Reading a greasy, arginine-edged surface: a minibinder on sigma-70

The target is RNA polymerase subunit sigma-70 from Pseudomonadota, the protein family that guides RNA polymerase to promoters. The site poses a mixed chemical problem. Its helices offer a broad nonpolar surface, including Trp108, Val111, Phe115, Met126, Val131 and Leu161, but arginines stand around it: Arg26, Arg27 and Arg30 on one side, Arg158 on another. A binder has to cover the grease without wasting the charge. Everything below, structures and outcomes alike, is computed; nothing here has been measured in a laboratory.

Target sequence: MTLRKAKTELTDDAHIRLQAAIPALRRYARVLTRDPSQADDLVQDCLERALTRLHQVRGQSDLRAWLFTIAHRLNVNHWRRFRRVVSWGETTPPEPLQEAGQIPHLEWQEVVHAFGRLSDDHRQIMMLVGVEGLQYGVVAEILDLPIGTVMSRLSRARAALHSLVEHEERPTLRRVK

The starting binder has 77 residues. Helix 1 places Ala17, Ile20, Leu21 and Leu24 at the target, and helix 3 brings a longer run from Phe62 to Tyr73, followed by a short tail.

Starting binder sequence: MSDEDKEKLKKAMKELADKILAALKSGGSVSKEEVKELRKEAKELAKKVKEVAPHDEEFWEFIEFALIFIYGYFDPD

This is the structural model for those sequences.
């Protein structure tokens, strides 16, 4: 019996926890990359890295923060390699808006569009805090930022989203001009 | 998954979206109790999507945006 096989058997419980965290990792990767194909690649790279390090998280109940840390660092390296492509992906043309008589479903799409216009940093912080419900200290560790920076970035992300939502509800008066 | 189950999910999604939009139109003056109710509804909907249509990206995309707005926009901490 090899040493690697024995270590794998000792980490079977962590393997189960890793699998349980994959949906959250996929959601986070989609926020980081804005592209479903690149998100899938990032998830795969992250899982490959995680499997070789699974023994380091023995006894931990929440592998999401650990996986998000790995994904964040991998994405930074991918960003350095694909800087021009990332900048291209942040330019989103406004969708044509329908005037009076809009159904609620169409208004929801305008709210979704506003979120898509947030900066990568703002979307990332709102995802970690809002969707994943992580404490500010955990988010600070994932992003390698001071906790005060996490709090100020979240405050700015909320302000940015509020502004974009208000412009989406009254965009015709502003954009025509 | 059955067509009936999908229609129930779509109806629940529309109802939640309408509540979020109404809260946005009120200028964000929603009570903490209303925000807690929205959060509960979003979590319950996410549980149903996981049970009925776990691989449907449209439903999951909606849930993610709903949670972001309920926790990010309406939570003045």
């Amino acid at each position: 019996m090899t040493l690697r096989k024995a270590k794998t058997e000792l980490t079977d419980d962590a393997h189960i926890r890793l699998q349980a965290a994959i949906p959250a990792l996929r959601r986070y990767a989609r926020v980081l990359t804005r592209d479903p194909s690149q998100a899938d690649d990032l998830v795969q790279d992250c899982l490959e890295r995680a499997l070789t390090r699974l023994h380091q998280v023995r006894g931990q109940s929440d592998l999401r923060a650990w996986l998000f840390t790995i994904a964040h660092r991998l994405n930074v390296n991918h960003w350095r390699r694909f800087r021009r492509v990332v900048s291209w992906g942040e330019t989103t043309p406004p969708e044509p808006l329908q005037e009076a008589g809009q159904i609620p479903h169409l208004e929801w799409q305008e709210v979704v569009h506003a979120f898509g216009r947030l900066s990568d940093d703002h979307r990332q912080i709102m995802m970690l805090v809002g969707v994943e419900g992580l404490q500010y200290g955990v988010v600070a560790e994932i992003l390698d930022l001071p906790i005060g920076t996490v709090m100020s970035r979240l405050s700015r992300a909320r302000a940015a989203l509020h502004s974009l939502v208000e412009h989406e509800e009254r965009p015709t008066l502003r954009r025509v001009k | 998954m059955s067509d009936e189950d999908k229609e129930k999910l779509k109806k629940a999604m529309k109802e939640l979206a309408d509540k979020i939009l109404a809260a946005l139109k009120s200028g964000g003056s929603v009570s903490k109790e209303e925000v807690k109710e929205l959060r509960k509804e979003a979590k319950e909907l996410a549980k149903k999507v996981k049970e009925v249509a776990p691989h449907d990206e449209e439903f999951w995309e909606f849930i993610e945006f709903a949670l972001i707005f309920i926790y990010g926009y309406f939570d003045p901490d």

Each variant below is built on the baseline, meaning the best design so far, and is compared with it.

Problem: The first variant carries D18S, I68E, Y73D and D77N. In the baseline, Ile68 on helix 3 sits against the target's Phe115, Met126 and Val131, while Tyr73 covers Leu161 and His162 and hydrogen-bonds to His162. Asp18 and Asp77 have no steady contact. Can this end of helix 3 take two acids?

Solution: Predicted binding is greatly reduced, and the baseline stays. The model finds no dependable placement for this variant, so no new contacts can be read. A likely reason is that Glu68 and Asp73 put negative charge where the target is largely nonpolar, though the four mutations are not separated.

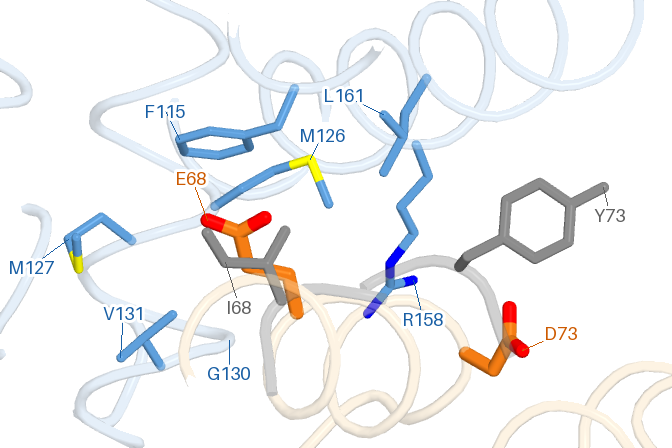
I68E and Y73D near the target's Phe115, Met126, Val131 and Leu161, with old side chains in gray, new ones in orange and target residues in blue. Throughout, dashed lines are the polar contacts of just the one model drawn; a bond that most other predictions lack is treated as absent in the text.

Problem: Next come K50Q, E64T and F65I. Lys50 on helix 2 touches nothing steadily. On helix 3, Glu64 lies against the target's Arg27, and Phe65 fills space beside Trp108, Val112 and Phe115. Does the center of the helix need that aromatic ring and that acid?

Solution: This variant comes out far ahead in the prediction and becomes the new baseline. Ile65 keeps all three of Phe65's neighbors, which suggests that a nonpolar side chain can serve there without a ring. Thr64 makes only light contact with Arg27, Met127 and Val131, and Gln50 grazes Pro23. Elsewhere, Tyr73 gains a backbone hydrogen bond to His162 and a contact with Val165. These changes don't explain so large a gain.

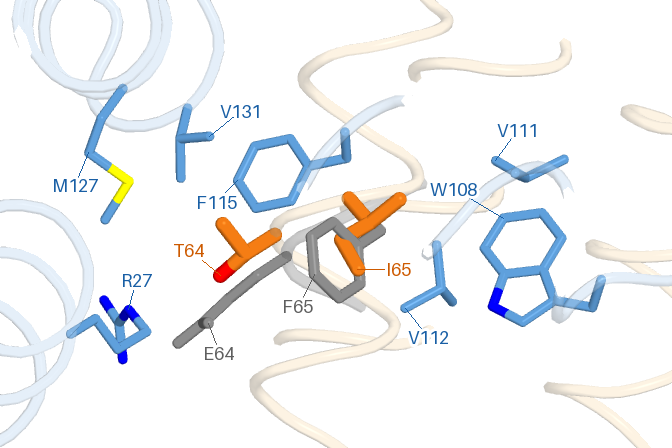
F65I and E64T beside the target's Arg27, Trp108, Val112, Phe115 and Val131.

Problem: F62Q, L67P and D77H go in together. Phe62 rests on the target's Trp108, Leu67 on Val131, and Asp77 in the tail lightly meets Arg158. Is it enough for these positions to keep touching the same neighbors?

Solution: The modelled interaction gets much weaker, so the baseline is kept. Yet Gln62 still reaches Trp108, Pro67 still meets Val131, and His77 stays near Arg158. One plausible cost is polarity, since Gln62 sets an amide against Trp108 where a nonpolar ring had been. The contacts alone don't settle which mutation matters most.

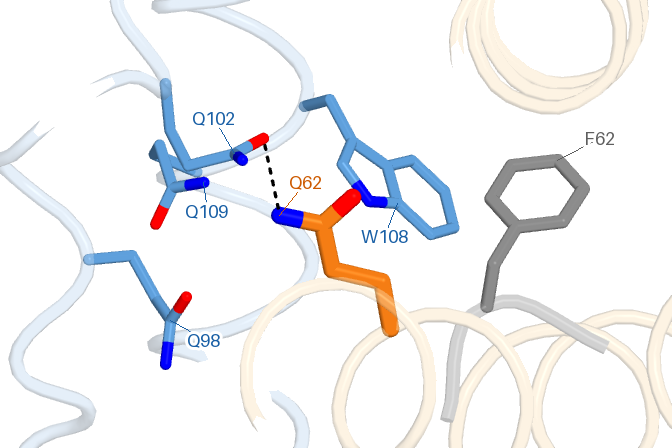
F62Q beside the target's Trp108, with Gln98, Gln102 and Gln109 nearby.

Problem: A17I and K25L both add nonpolar bulk to helix 1. Ala17 is a small residue against the target's Trp108, and Lys25 has only passing contact with Leu173 and Val176. Does more grease help here?

Solution: Predicted binding is reduced, and neither mutation is carried forward. Ile17 still meets Trp108 and Leu25 finds Leu106, but the whole binder shifts. Ile68 loses Val131, and Asp75 loses its backbone hydrogen bond to Arg158. The larger Ile17 may crowd a spot that suits alanine, although Leu25 could equally be involved.

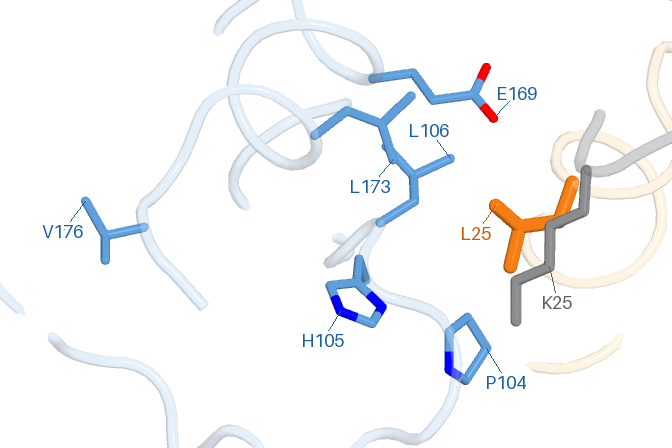
K25L near the target's Leu106, Glu169, Leu173 and Val176.

Problem: I20T, L24E, L67N and D75N make the surface more polar. Ile20 sits on the target's Trp108, and Leu24 lightly touches Val111, Val165 and Leu173. Leu67 meets Val131, and Asp75 gives a backbone hydrogen bond to Arg158. How much polarity can the two helices absorb?

Solution: The combination is predicted to be severely damaging, and the baseline holds. Thr20 and Asn67 keep their neighbors, while Asn75 now rests against Arg158 without the backbone bond. Glu24 ends up close to the target's Glu169, and repulsion between like charges is a reasonable suspect, alongside the other three changes.

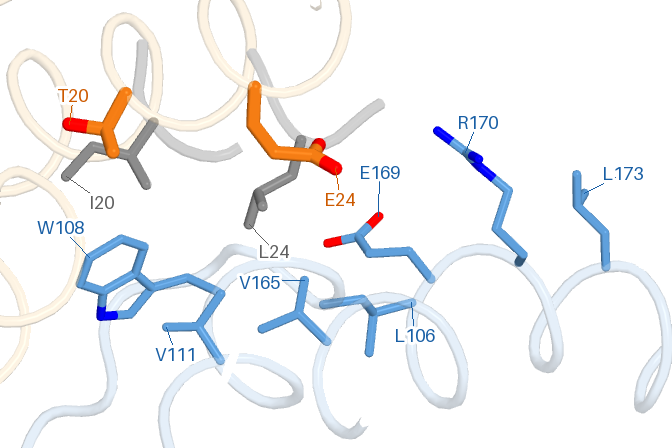
L24E and I20T near the target's Trp108, Val111, Val165 and Glu169.

Problem: L24I, E57D and D77Q are gentler swaps. Leu24 has its light contacts with the target's Val111, Val165 and Leu173, Glu57 forms a salt bridge with Arg30, and Asp77 brushes Arg158. Does the exact shape of these side chains matter?

Solution: Predicted binding is essentially unchanged, so the baseline remains as it was. Ile24 settles against Leu106, Asp57 keeps the salt bridge to Arg30, and Gln77 lightly meets Tyr136 and Arg158. The likely reason is that the nonpolar residue stays nonpolar and the acid stays an acid.

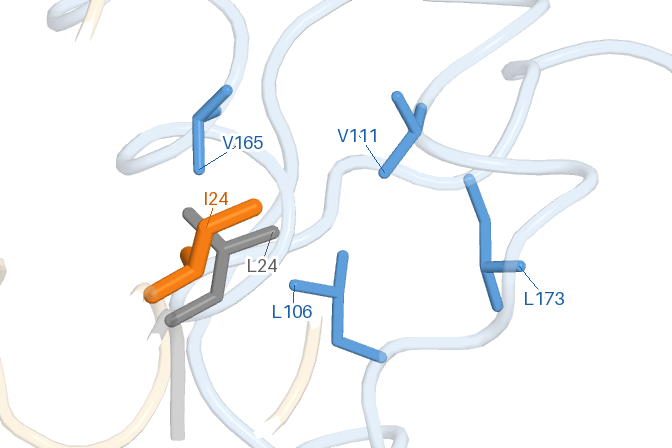
L24I among the target's Leu106, Val111, Val165 and Leu173.

Problem: A17V, I20A and L21N rework the helix 1 face that meets the target's Trp108. All three original residues touch that ring, and Leu21 also reaches Glu107. Can the face be reshaped this way?

Solution: This variant falls far behind in the prediction and is dropped. The model no longer gives a trustworthy arrangement, so there are no new contacts to interpret. The probable cause is lost nonpolar cover, with Ala20 smaller and Asn21 polar, but the mutations are not tested apart.

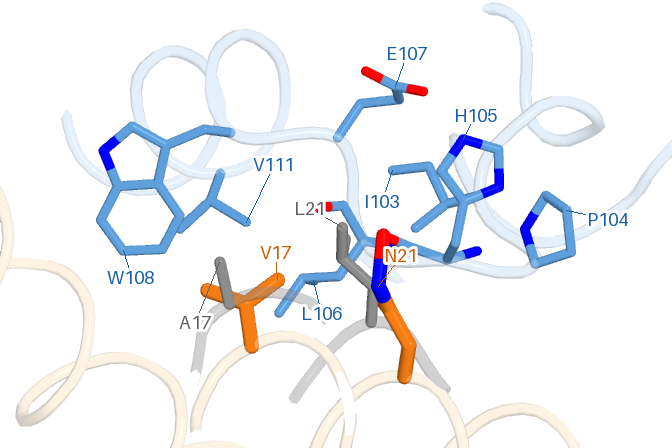
L21N and A17V near the target's Leu106, Glu107, Trp108 and Val111.

Problem: F69L, Y71D, G72Y and Y73L rewrite the end of helix 3. Phe69 covers the target's Val111, Leu161 and Val165. Tyr71 lies against Met126, Val129, Gly130, Leu154 and Arg158, and hydrogen-bonds to Arg158. Gly72 makes only light contact, while Tyr73 meets Leu161, His162 and Val165 and has a backbone hydrogen bond to His162. Can the aromatic work be redistributed?

Solution: Predicted binding is weaker, and the baseline stands. Asp71 gains a salt bridge with Arg158, and Tyr72 rests on Arg158 and His162 with a hydrogen bond to the latter. Leu69 keeps Leu161 and adds Trp108. Leu73, however, has no steady contact, and the binder shifts. Losing the aromatic residue at 73 may outweigh the new polar contacts.

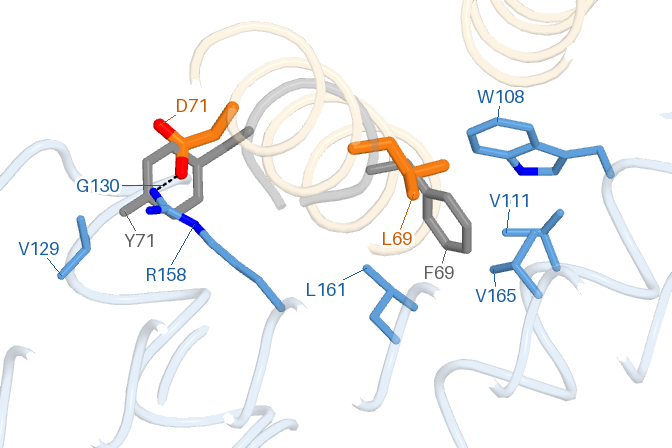
F69L and Y71D near the target's Trp108, Val111, Gly130, Arg158 and Leu161.

Problem: E57D returns, now with G72F. Glu57 has its salt bridge with the target's Arg30, and Gly72, lacking a side chain, only skims Met126, Arg158, Leu161 and His162. What does a large ring do at position 72?

Solution: Predicted binding is improved, and both mutations join the baseline. Phe72 covers Met126, Val129, Gly130 and Leu154, while its backbone hydrogen-bonds to Arg158 and His162. Asp57 forms salt bridges with both Arg26 and Arg30. The ring's added nonpolar surface probably helps, though this variant doesn't isolate it from E57D.

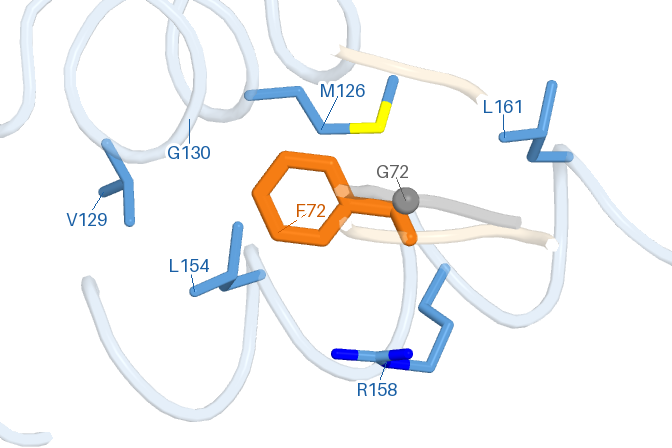
G72F among the target's Met126, Val129, Gly130, Leu154 and Arg158.

Problem: T64V, I68F, F72L and Y73S reshuffle bulk along helix 3. Thr64 touches the target's Val131, Ile68 meets Phe115, Met126 and Val131, and Phe72 has the contacts just described. Tyr73 covers Leu161, His162 and Val165, with hydrogen bonds to His162 and Glu166. Is total bulk what counts, or its location?

Solution: The modelled interaction gets far weaker, and the baseline is retained. Phe68 reaches more residues, adding Leu118, Met127 and Leu161, but Leu72 loses Val129, Gly130 and Leu154, and Val64 makes only faint contacts. Ser73 touches nothing steadily, probably because it is too small to replace tyrosine. The binder also shifts, and the tail loses backbone hydrogen bonds to Arg158.

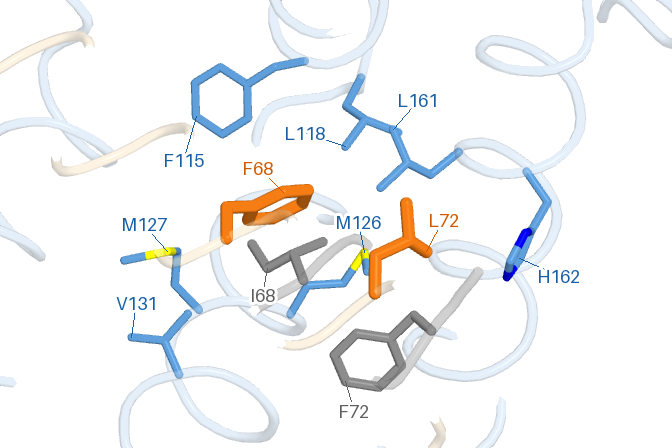
F72L and I68F near the target's Phe115, Leu118, Met126, Leu161 and His162.

Problem: H55E, D57E and I68Y are tried together. His55, in the loop before helix 3, rests on the target's Pro23. Asp57 bridges to Arg26 and Arg30, and Ile68 keeps its nonpolar trio. Would a longer acid and a tyrosine reach further?

Solution: Predicted binding is sharply reduced, leaving the baseline in place. Tyr68 actually gains neighbors, including Arg123 and Met127, and its side chain hydrogen-bonds to the backbone of both. Glu57 keeps Arg30 but loses Arg26, and Glu55 lets go of Pro23, perhaps because a charged group gains little beside proline. The contacts don't account for the size of the drop.

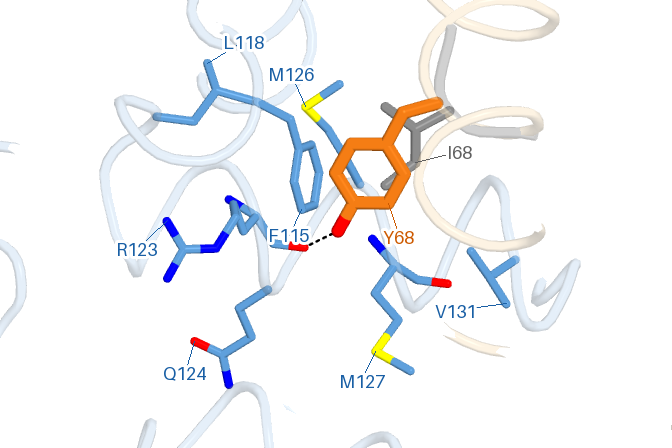
I68Y near the target's Phe115, Arg123, Met126, Met127 and Val131.

Problem: G27R, H55F, I68V and Y71N touch both ends of the interface. Gly27 has no steady contact, His55 meets the target's Pro23, Ile68 covers Phe115, Met126 and Val131, and Tyr71 now sits only against Gly130. Can position 55 do more, and 68 and 71 manage with less?

Solution: This variant comes out ahead in the prediction, and all four mutations enter the baseline. Phe55 spreads over Ile22, Pro23 and Arg26, a sensible match for a nonpolar ring. Val68 keeps Phe115 and Met126, and the side chain of Asn71 hydrogen-bonds to the backbone of Gly130. Arg27 still touches nothing steadily. No single mutation can claim the gain.

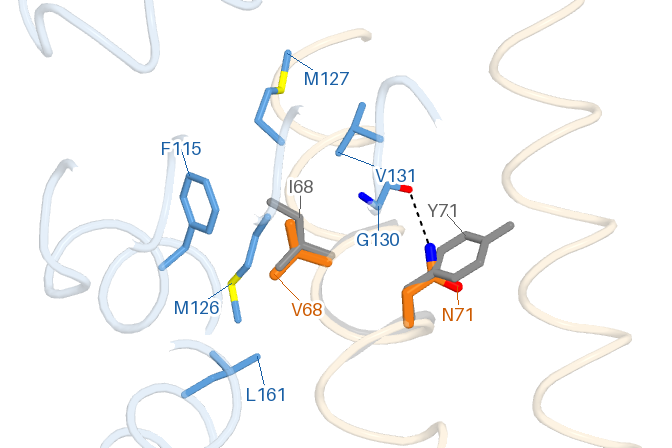
I68V and Y71N near the target's Phe115, Met126, Gly130 and Val131.

Problem: L21V, S26N and E61D are modest changes. Leu21 meets the target's Leu106, Glu107 and Trp108, while Ser26 and Glu61 have no steady contact. Is there slack here?

Solution: Predicted binding is about the same, so the baseline isn't replaced. Val21 keeps Glu107 and Trp108 but gives up Leu106. Asp61 gains a salt bridge with Arg30, while Pro54 loses Pro23 and Phe55 loses Arg26. These gains and losses may roughly cancel.

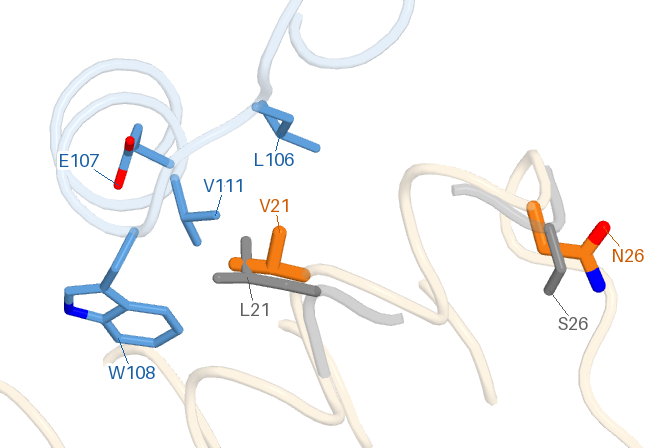
L21V and S26N near the target's Leu106, Glu107, Trp108 and Val111.

Problem: L21V appears again, this time with F59A. Leu21 has the same three neighbors, and Phe59 on helix 3 has no steady contact with the target. Does trimming both cost anything?

Solution: The pair is predicted to be tolerated, with no clear change, and the baseline is kept. Val21 again holds Glu107 and Trp108, and Ala59 remains out of contact. Valine is smaller but still nonpolar, which may be enough beside Trp108.

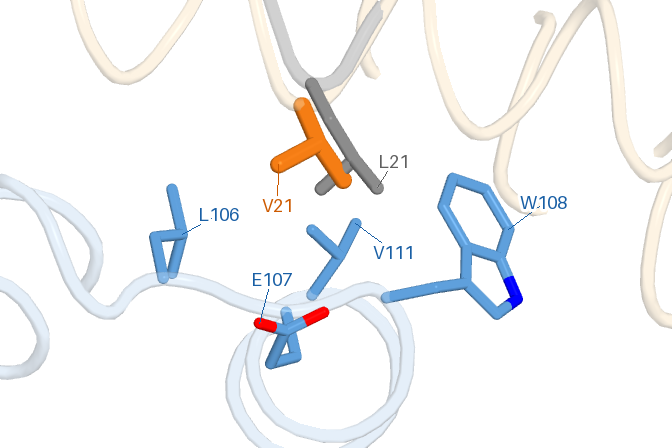
L21V beside the target's Leu106, Glu107, Trp108 and Val111.

Problem: L24N, F55Y, I65K and L67K bring polar groups to four contact positions. Leu24 touches the target's Leu106, Phe55 covers Ile22, Pro23 and Arg26, Ile65 meets Trp108, Val112 and Phe115, and Leu67 rests on Val131. Can hydrogen bonds pay for lost grease?

Solution: Predicted binding is much weaker, and none of the four is adopted. The side chains of Tyr55 and Lys67 do find hydrogen bonds, to the backbones of Gln19 and Val131. But Asn24 loses its contact, and Lys65 loses Trp108. Placing lysine charges in a nonpolar center is the likeliest problem, though the mutations act together.

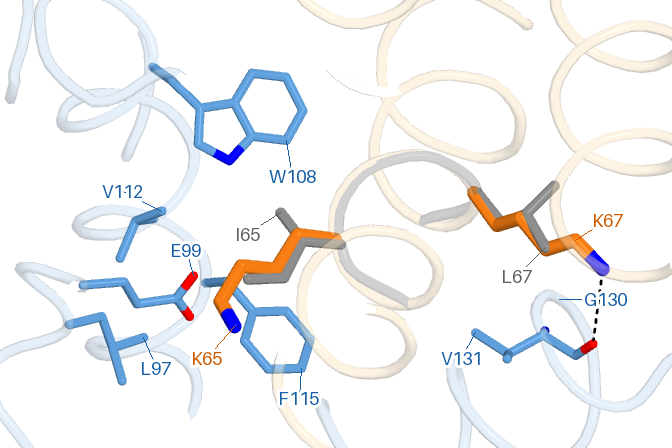
I65K and L67K near the target's Trp108, Val112, Phe115, Gly130 and Val131.

The overall best is therefore the baseline set by the variant with G27R, H55F, I68V and Y71N. It also carries K50Q, E64T, F65I, E57D and G72F, and its predicted binding is far stronger than the starting design's.

Final binder sequence: MSDEDKEKLKKAMKELADKILAALKSRGSVSKEEVKELRKEAKELAKKVQEVAPFDDEFWEFITIALVFINFYFDPD

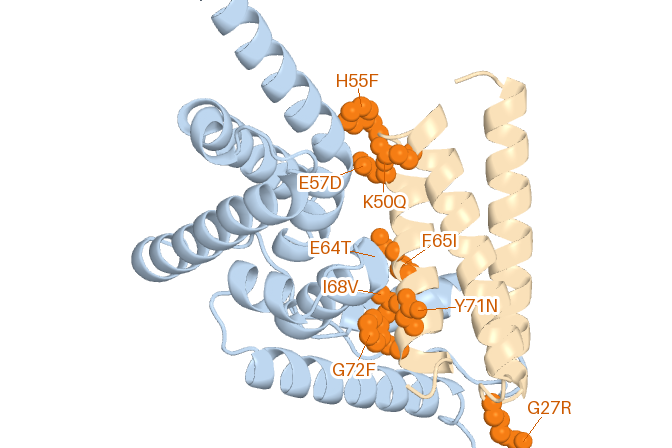
The whole final complex, with the target in pale blue, the binder in pale orange and the side chains that differ from the start as orange spheres.

What does this target want from a binder? The predictions favor a nonpolar helix 1 face, with Ala17, Ile20 and Leu21 around the target's Trp108 and Leu24 near Leu106. Valine at 21 and isoleucine at 24 appear tolerated, while polar or acidic replacements at 20, 21 and 24 appear only in losing combinations. On helix 3, they favor nonpolar side chains at 62, 65, 67 and 68. Size matters too: at 68, valine sits in the best design, while phenylalanine and tyrosine come only with losses.

At the end of that helix, phenylalanine at 72 and tyrosine at 73 look valuable, and every replacement tried for Tyr73 belongs to a weaker variant. Asn71 suits the backbone of Gly130. Near the arginines, an acid at 57 answers Arg26 and Arg30, and Phe55 covers Ile22 and Pro23. What to avoid is charge within the nonpolar center, an acid near Glu169, and trust in contact alone, since several weaker variants keep or even add neighbors. Most of these mutations were tested in groups, so each lesson is a lead to test singly, not a settled rule.